# A nanobody at the surface of HspQ

The starting design is a nanobody that rests all three of its binding loops on HspQ, a heat shock protein from Alphaproteobacteria.

Target sequence: MQFSETKFYIGQIINHKRFNYRGVIIDVDLSYSGTEEWYLKMAKSKPSKEQPWYYVIVNNSEIETYVAESNINIDRTGLPINHPQIYTYFDDLTSEGYILKNNNLT

Starting design: QVQLVETGGGLVQAGGSLRLSCAASGNTSNIFETGWYRQAPGKQRELVAAILFYGRTDYADSVQGRFTISRDNAKNAVYLQMNSLTPEDTAVYFCNALKLGSLRKGDDGDYWGQGTQVTVSS

Structure prediction before any mutation:
Amino acid sequence: MQFSETKFYIGQIINHKRFNYRGVIIDVDLSYSGTEEWYLKMAKSKPSKEQPWYYVIVNNSEIETYVAESNINIDRTGLPINHPQIYTYFDDLTSEGYILKNNNLT
Amino acid sequence: QVQLVETGGGLVQAGGSLRLSCAASGNTSNIFETGWYRQAPGKQRELVAAILFYGRTDYADSVQGRFTISRDNAKNAVYLQMNSLTPEDTAVYFCNALKLGSLRKGDDGDYWGQGTQVTVSS
């Protein structure tokens, strides 16, 4: 199955459509990369495995989630994400989202 | 692995009130939602009230306005204040926690307490 263009990017702030929580994308799989067991147990809306799935750190929590592209929208508020891991991944917040630490490449 | 312990159940007359407590211990860092379910004899377990990690609450229609869920993060506890009780509220009440992680964690899923009996006499 060939990679499709992703709708969102690492550092982008998103809103979960069902739960309406905010988060920031820290990583992406081009298609579902989990087990069948996890999918059956946790992916209650049964979104397609043949789309991007995102790793998201969740605002005002210590939570990291794994979510299908079809379940999220762009965040419209522009407000910061409060998460203990935010500065593990990112430097600054801009109008376009969080900027990945370029020095992670060193 | 989180352990949930319910307390506060008992016998109360119709119109009365009870306050249930659910104490969580173990790893509580990725609890997404905590809630109360109930099960009357011969019936399916049903959601009563839930509170998400950021504070949004949801209630079953049958308890809306009479029951209030709340959370004390310092005590890792969730409460259900039950007012204006009727015999139809008689059930075993279970605390539930839904833990979320990414694929990188192995403890995602629902965790349940053992339940506490609530009996409302007419």
């Amino acid at each position: 199955m060939q990679f499709s263009e992703t709708k969102f990017y690492i550092g982008q702030i998103i809103n979960h459509k069902r739960f309406n929580y905010r988060g920031v994308i820290i990583d992406v799989d081009l298609s579902y990369s989990g087990t069948e067991e996890w999918y059956l147990k946790m992916a209650k809306s049964k979104p397609s495995k043949e789309q991007p799935w995102y790793y998201v750190i969740v605002n005002n929590s210590e939570i990291e989630t794994y979510v299908a592209e079809s379940n999220i929208n762009i965040d419209r508020t522009g407000l910061p994400i409060n998460h203990p891991q935010i500065y593990t991944y990112f430097d600054d917040l801009t109008s376009e989202g969080y900027i990945l630490k370029n020095n992670n490449l060193t | 692995q989180v352990q949930l312990v319910e307390t506060g159940g008992g016998l109360v007359q119709a119109g009365g009130s009870l306050r249930l407590s659910c104490a969580a211990s173990g790893n509580t860092s990725n609890i997404f939602e905590t809630g109360w379910y109930r099960q009357a004899p011969g019936k399916q377990r049903e959601l009563v009230a839930a509170i998400l990690f950021y504070g949004r609450t949801d209630y079953a229609d049958s308890v809306q306005g009479r029951f209030t869920i709340s959370r004390d993060n310092a005590k890792n506890a969730v409460y259900l204040q039950m007012n204006s009780l009727t015999p139809e509220d008689t059930a075993v009440y279970f605390c539930n926690a839904l833990k979320l992680g990414s694929l990188r964690k192995g403890d995602d899923g629902d965790y349940w307490g053992q339940g506490t009996q609530v009996t409302v006499s007419s």

Residues are numbered sequentially along each chain, without an antibody numbering scheme. In the binder's CDR1 and CDR2, Phe32, Leu52, Phe53 and Tyr54 cover a largely hydrophobic patch that includes target Phe19, Tyr21, Val58 and Ile63. CDR3 spans target Trp38 and Met42, in a helix, and the strand residues Asp27, Tyr55 and Glu64 to Tyr66.

All structures here are computed predictions, and all outcomes are calculated from their interfaces rather than measured. Each design is made from, and compared with, the best so far, called the baseline.

## CDR3 between helix and strands

The first design carries p.Ser102Gly. Binder Ser102 lies against target Glu64, hydrogen bonding through both side chain and backbone. The mutant is predicted to bind better and becomes the baseline. Gly102 keeps only the backbone bond, which suggests that the hydroxyl is dispensable and that glycine's freedom lets the loop settle more easily.

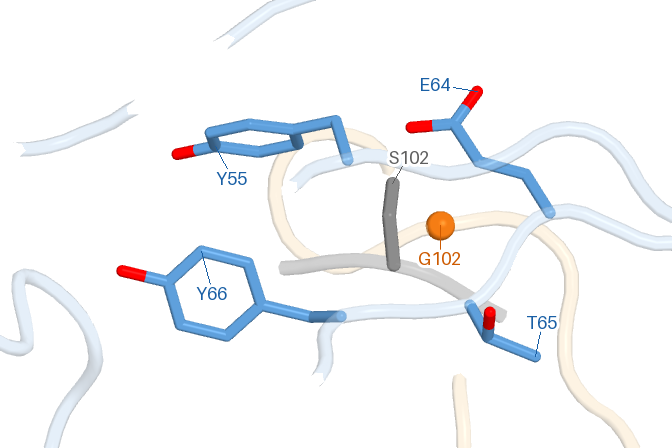
The site of p.Ser102Gly, with the old side chain in gray, the new residue in orange and target Tyr55, Glu64, Thr65 and Tyr66 in blue. Each close-up shows one of several predicted models, with close polar atoms joined by dashes; the text follows the consensus of the predictions, so the two can differ.

The mutation p.Leu98Asn replaces a leucine that rests on target Met42. The modelled interaction gets much weaker, and the baseline stays. The nanobody can no longer be placed reliably. Asparagine is close to leucine in size, but its polar amide is probably a poor partner for the nonpolar methionine.

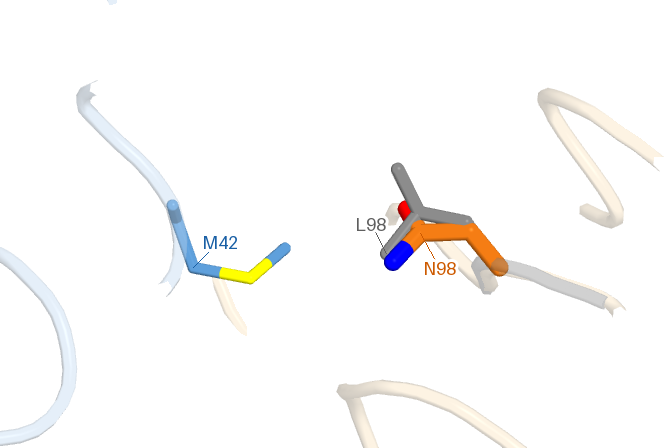
The p.Leu98Asn variant laid onto the baseline pose beside target Met42.

In p.Gly101Tyr + p.Leu103Trp, the original glycine only grazes target Glu64, while the leucine sits among target Gly34, Trp38, Tyr55 and Tyr66. This design is expected to be a far weaker binder, and neither mutation is kept. Its position on the target is uncertain. Tryptophan may overfill the leucine's site, or tyrosine may restrict the loop, but the two effects cannot be separated.

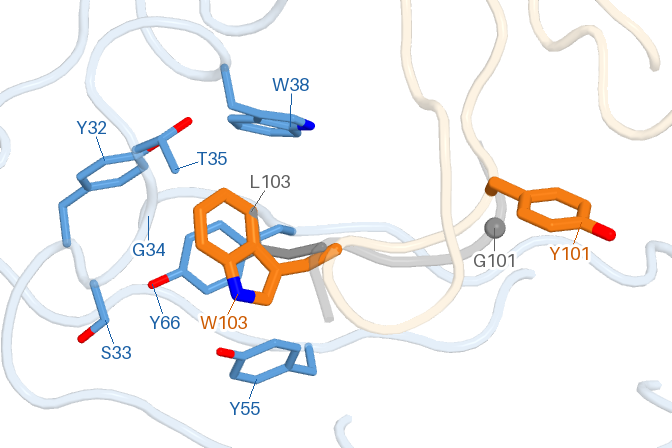
The p.Gly101Tyr + p.Leu103Trp design, with target residues including Gly34, Trp38, Tyr55 and Tyr66.

Further along CDR3, p.Gly109Tyr adds a ring where glycine makes glancing contact with target Lys41 and Met42. Predicted binding is much worse, so glycine remains. No dependable arrangement of the complex emerges; there may be little room for a side chain so near the helix.

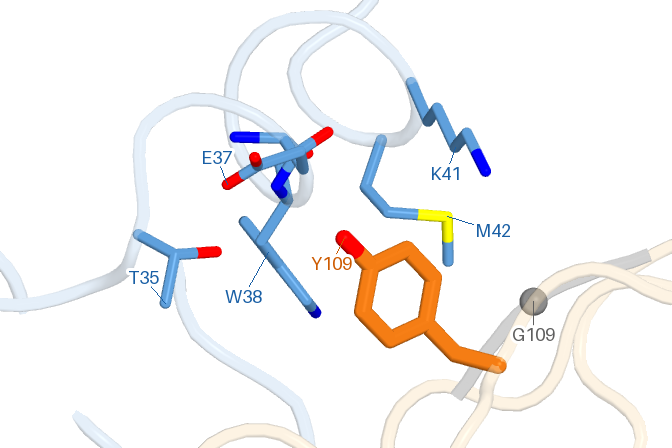
The mutation p.Gly109Tyr near target Glu37, Trp38, Lys41 and Met42.

With p.Leu98Tyr, the leucine against target Met42 gives way to an aromatic residue. The design is predicted to bind far worse and is dropped. Its contacts cannot be assigned with confidence. Taken with the asparagine result, this suggests that the site selects for shape as well as nonpolar character.

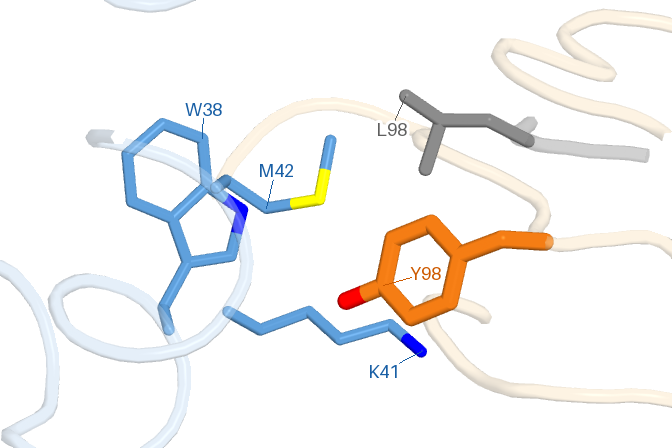
The mutation p.Leu98Tyr with target Trp38, Lys41 and Met42.

## CDR1 and CDR2 at the aromatic patch

The mutation p.Arg56Leu replaces an arginine that hydrogen bonds to the backbone of target Arg18. The modelled interaction gets stronger, and Leu56 joins the baseline.

The leucine has no steady target contact, but the interface adjusts elsewhere. Binder Asn30 meets target Glu62, and binder Glu33 and Lys105 form salt bridges with target Lys44 and Glu64, respectively. Binder Gly102 loses its backbone bond to target Glu64, and binder Leu103 leaves target Gly34. The gain may come from these adjustments, or from removing a positive charge near target Arg18.

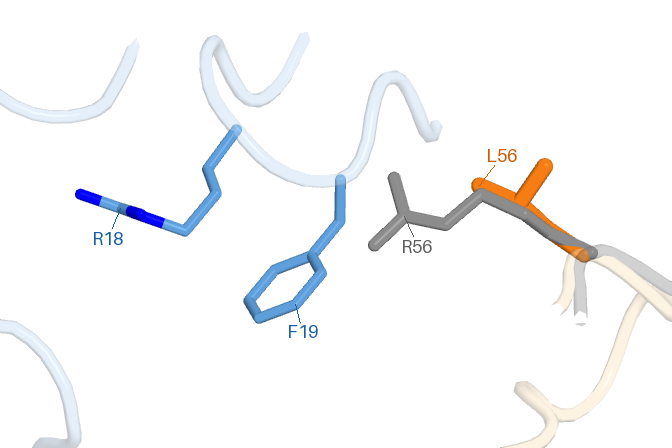
The mutation p.Arg56Leu beside target Arg18 and Phe19.

Next, p.Phe53Asn replaces a ring lying against target Val58, Ser61 and Ile63. A much weaker binder is expected, and Phe53 is retained. The prediction settles on no trustworthy placement. A small amide presumably cannot cover the valine and isoleucine as a broad hydrophobic ring does.

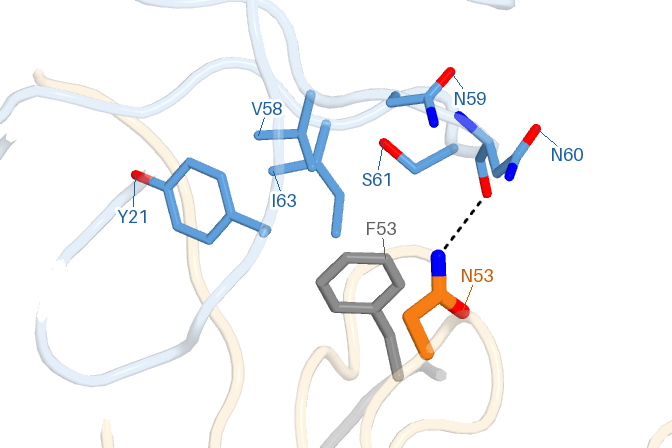
The mutation p.Phe53Asn among target Tyr21, Val58, Ser61 and Ile63.

In CDR1, p.Phe32Leu alters the residue that contacts target Phe19, Tyr21 and Ile63. This design is predicted to bind much worse and is set aside. The nanobody shifts, with Leu32 keeping target Ile63 but exchanging its aromatic partners for target Met42. Among other rearrangements, binder Leu52 moves from target Phe19 to Lys44. Hydrophobicity alone seems insufficient here: a flat ring may be what holds these loops in register with the target's rings.

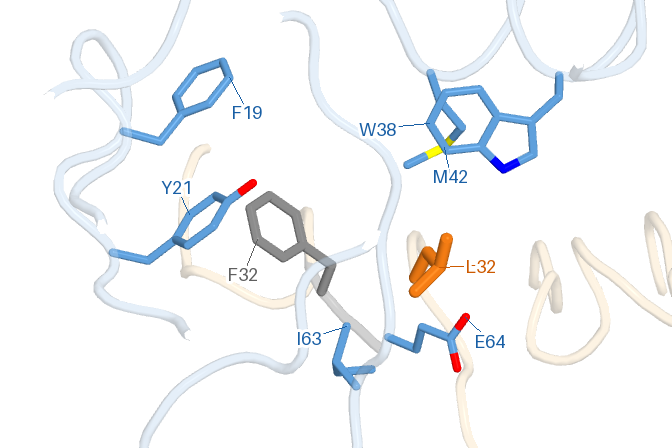
The mutation p.Phe32Leu with target residues including Phe19, Tyr21, Met42 and Ile63.

## CDR3 near Met42 and the target's acidic residues

The mutation p.Leu98Lys brings a charge to the leucine's contact with target Met42. The modelled interaction becomes far weaker, leaving the baseline unchanged. The binding geometry is unresolved, but burying an ammonium group against methionine is likely to be costly. Asparagine, tyrosine and lysine together point to a need for a compact, nonpolar side chain.

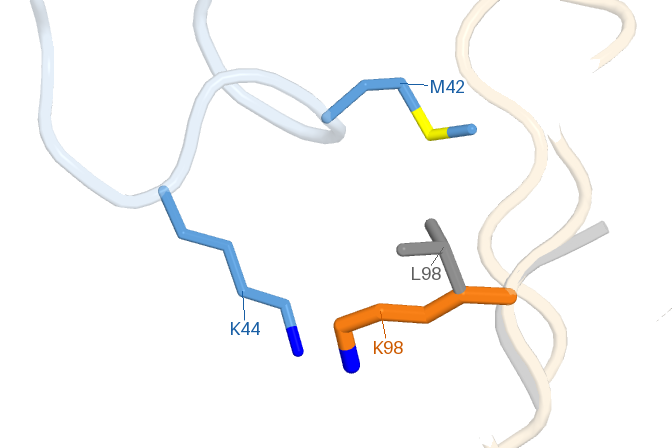
The p.Leu98Lys variant laid onto the baseline pose, with target Met42 and Lys44.

In p.Lys105Arg, the lysine paired with target Glu64 is exchanged for another basic residue. Predicted binding is about the same, and the baseline keeps lysine. Arginine preserves the salt bridge, although binder Leu103 loses touch with target Tyr55. The positive charge appears to matter more than the group that carries it.

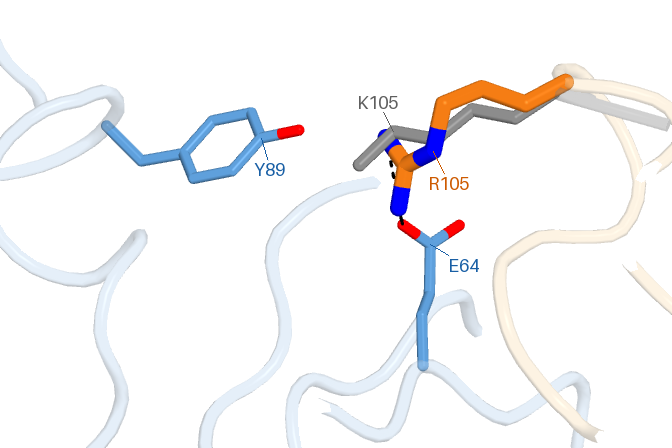
The mutation p.Lys105Arg with target Glu64 and Tyr89.

The mutation p.Gly109His changes a glycine that now just brushes target Met42. The result is expected to be a much weaker binder and is not carried forward. As with tyrosine, no reliable complex is obtained. Either ring may crowd the helix, or the loop may need a backbone shape that glycine adopts most easily.

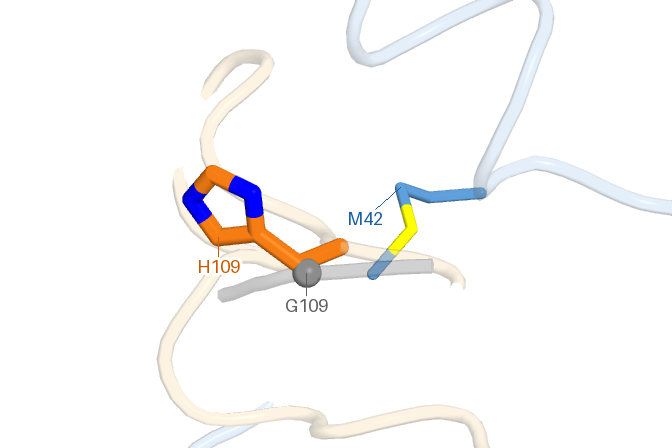
The p.Gly109His variant laid onto the baseline pose next to target Met42.

With p.Arg104Val, the binder exchanges a side chain that lies along target Tyr55 and forms a salt bridge with target Asp27. It is predicted to bind far worse, so Arg104 stays. The new contacts are too uncertain to describe, but valine has neither the charge nor the reach to pair with the aspartate, which probably explains the loss.

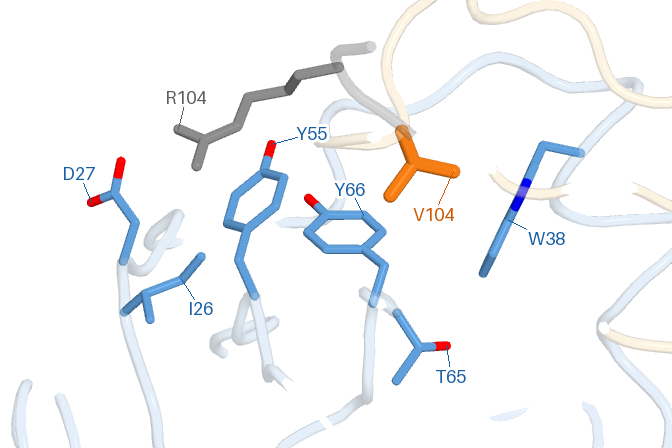
The mutation p.Arg104Val with target residues including Asp27, Trp38, Tyr55 and Tyr66.

## Around target Phe19 and Glu64

The mutation p.Tyr54Asn replaces a tyrosine that hydrogen bonds to the backbone of target Phe19. This design is expected to be a stronger binder and becomes the baseline. Asn54 bonds to the backbone of both target Phe19 and Asn20. Binder Phe53 now reaches target Tyr21 and binder Leu56 reaches target Phe19, while binder Leu103 loses target Tyr55. The short amide seems to suit this stretch of backbone and may let its hydrophobic neighbours draw closer.

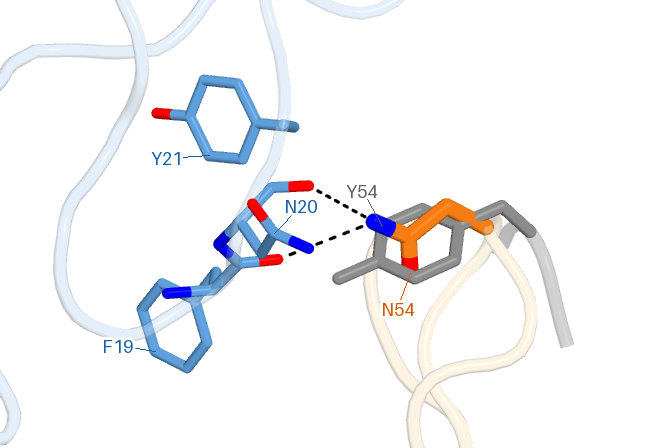
The mutation p.Tyr54Asn beside target Phe19, Asn20 and Tyr21.

In p.Leu100Val, the original leucine is joined to target Glu64 by a hydrogen bond between backbones. The modelled interaction gets weaker, and valine is not kept. Val100 touches target Ile63 and Thr65, and the backbone bond passes to binder Gly102. Binder Leu103 regains target Gly34 and Tyr55, but binder Asn30 leaves target Glu62 and binder Arg104 loses its salt bridge to target Asp27. Valine branches right next to the backbone, which may reshape the loop at the expense of that ion pair.

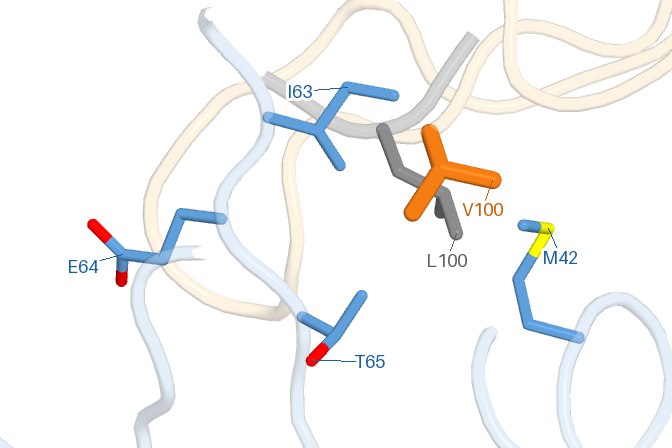
The mutation p.Leu100Val with target Met42, Ile63, Glu64 and Thr65.

The mutation p.Phe32Tyr adds a hydroxyl to the ring that meets target Phe19, Tyr21 and Ile63. The design is predicted to bind about equally well, and phenylalanine remains. Tyr32 keeps target Tyr21 and Ile63 and trades Phe19 for Thr65, while binder Leu100 and Leu103 pick up target Met42 and Tyr55, respectively. Set beside the leucine variant at position 32, this suggests that the ring is the important feature.

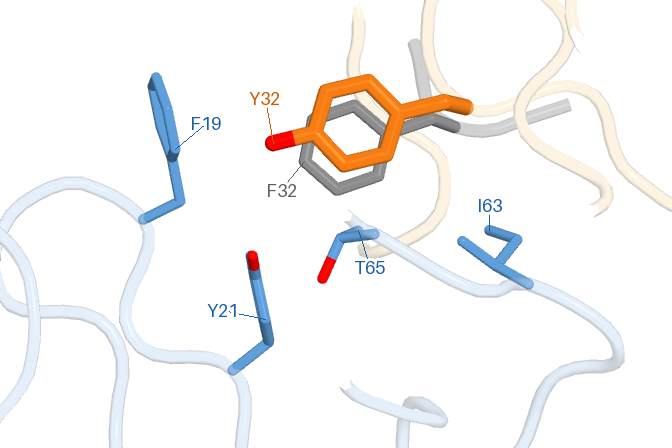
The mutation p.Phe32Tyr among target Phe19, Tyr21, Ile63 and Thr65.

Two loops change in p.Asn30Thr + p.Leu100Gln. The asparagine leans on target Glu62, and the leucine makes the backbone bond to target Glu64. The modelled interaction gets stronger, and both mutations enter the baseline.

Thr30 and Gln100 preserve those contacts, and Gln100 also lies against target Met42. Binder Asp108 gains contact with that methionine too, and binder Phe32 reaches target Thr65. Glutamine, unbranched near the backbone, may extend toward the helix without disturbing the loop as valine seems to, though neither mutation can be credited alone.

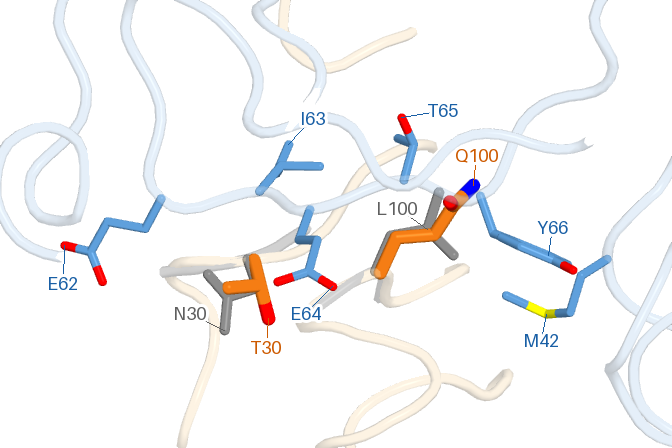
The p.Asn30Thr + p.Leu100Gln design, with target Met42 and Glu62 through Tyr66.

## The charged residues of CDR3

The mutation p.Asp110Asn neutralizes an aspartate in marginal contact with target Lys41. The design is predicted to bind much worse, and Asp110 stays. Asn110 rests against the lysine, while binder Gln100 moves from target Met42 and Glu64 to Trp38 and the Tyr66 backbone. Binder Gly101 takes over the backbone bond to target Glu64, and binder Phe32 loses target Ile63. Despite its slight direct contact, the aspartate may help position CDR3, perhaps through attraction to the lysine.

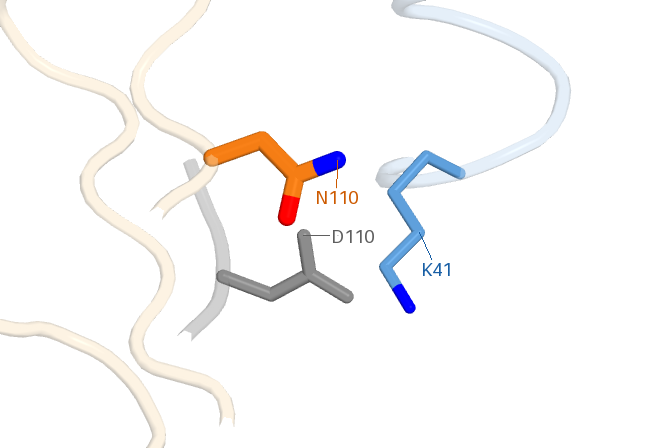
The mutation p.Asp110Asn beside target Lys41.

In p.Arg104Lys, lysine replaces the arginine that pairs with target Asp27 and lies along Tyr55. The modelled interaction is essentially unchanged, and the baseline retains arginine. Lys104 keeps both the salt bridge and the tyrosine contact. Considered with the valine result, this suggests that either long, positive side chain serves.

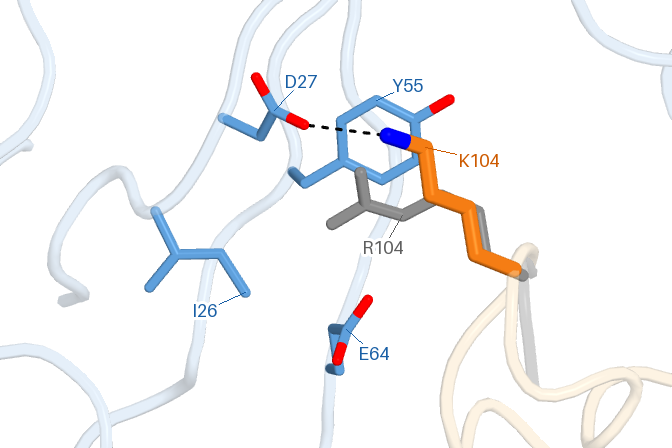
The mutation p.Arg104Lys with target Ile26, Asp27, Tyr55 and Glu64.

## The interface as a whole

The best design carries p.Asn30Thr + p.Tyr54Asn + p.Arg56Leu + p.Leu100Gln + p.Ser102Gly. It is predicted to bind far better than the starting design, and its interface is modelled with confidence.

Final design: QVQLVETGGGLVQAGGSLRLSCAASGNTSTIFETGWYRQAPGKQRELVAAILFNGLTDYADSVQGRFTISRDNAKNAVYLQMNSLTPEDTAVYFCNALKQGGLRKGDDGDYWGQGTQVTVSS

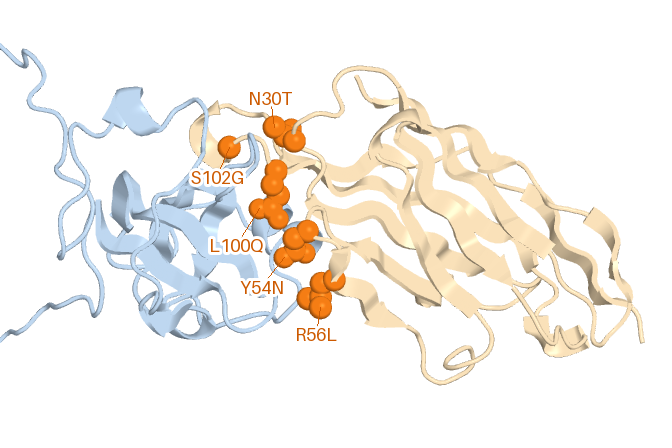
The final complex, with the target in pale blue, the binder in pale orange and side chains that differ from the start as orange spheres.

On the patch formed by target Phe19, Tyr21, Val58 and Ile63, the predictions favor aromatic rings: phenylalanine or tyrosine at binder position 32, and phenylalanine at 53. Beside them, they prefer binder Asn54, which bonds to the target backbone, and leucine over arginine at 56.

In CDR3 they favor Leu98 against target Met42, and long, positive side chains at 104 and 105 facing target Asp27 and Glu64. Glycine is preferred at binder positions 102 and 109, and aspartate at 110. Binder Gln100 is supported only together with Thr30, and binder Leu103, lying among target Trp38, Tyr55 and Tyr66, is not tested alone.

The changes to avoid, by these predictions, are loss of the rings at binder positions 32 and 53, polar or bulky residues at 98, valine at 100 or 104, rings at 109 or at 101 and 103 together, and removal of the charge at 110.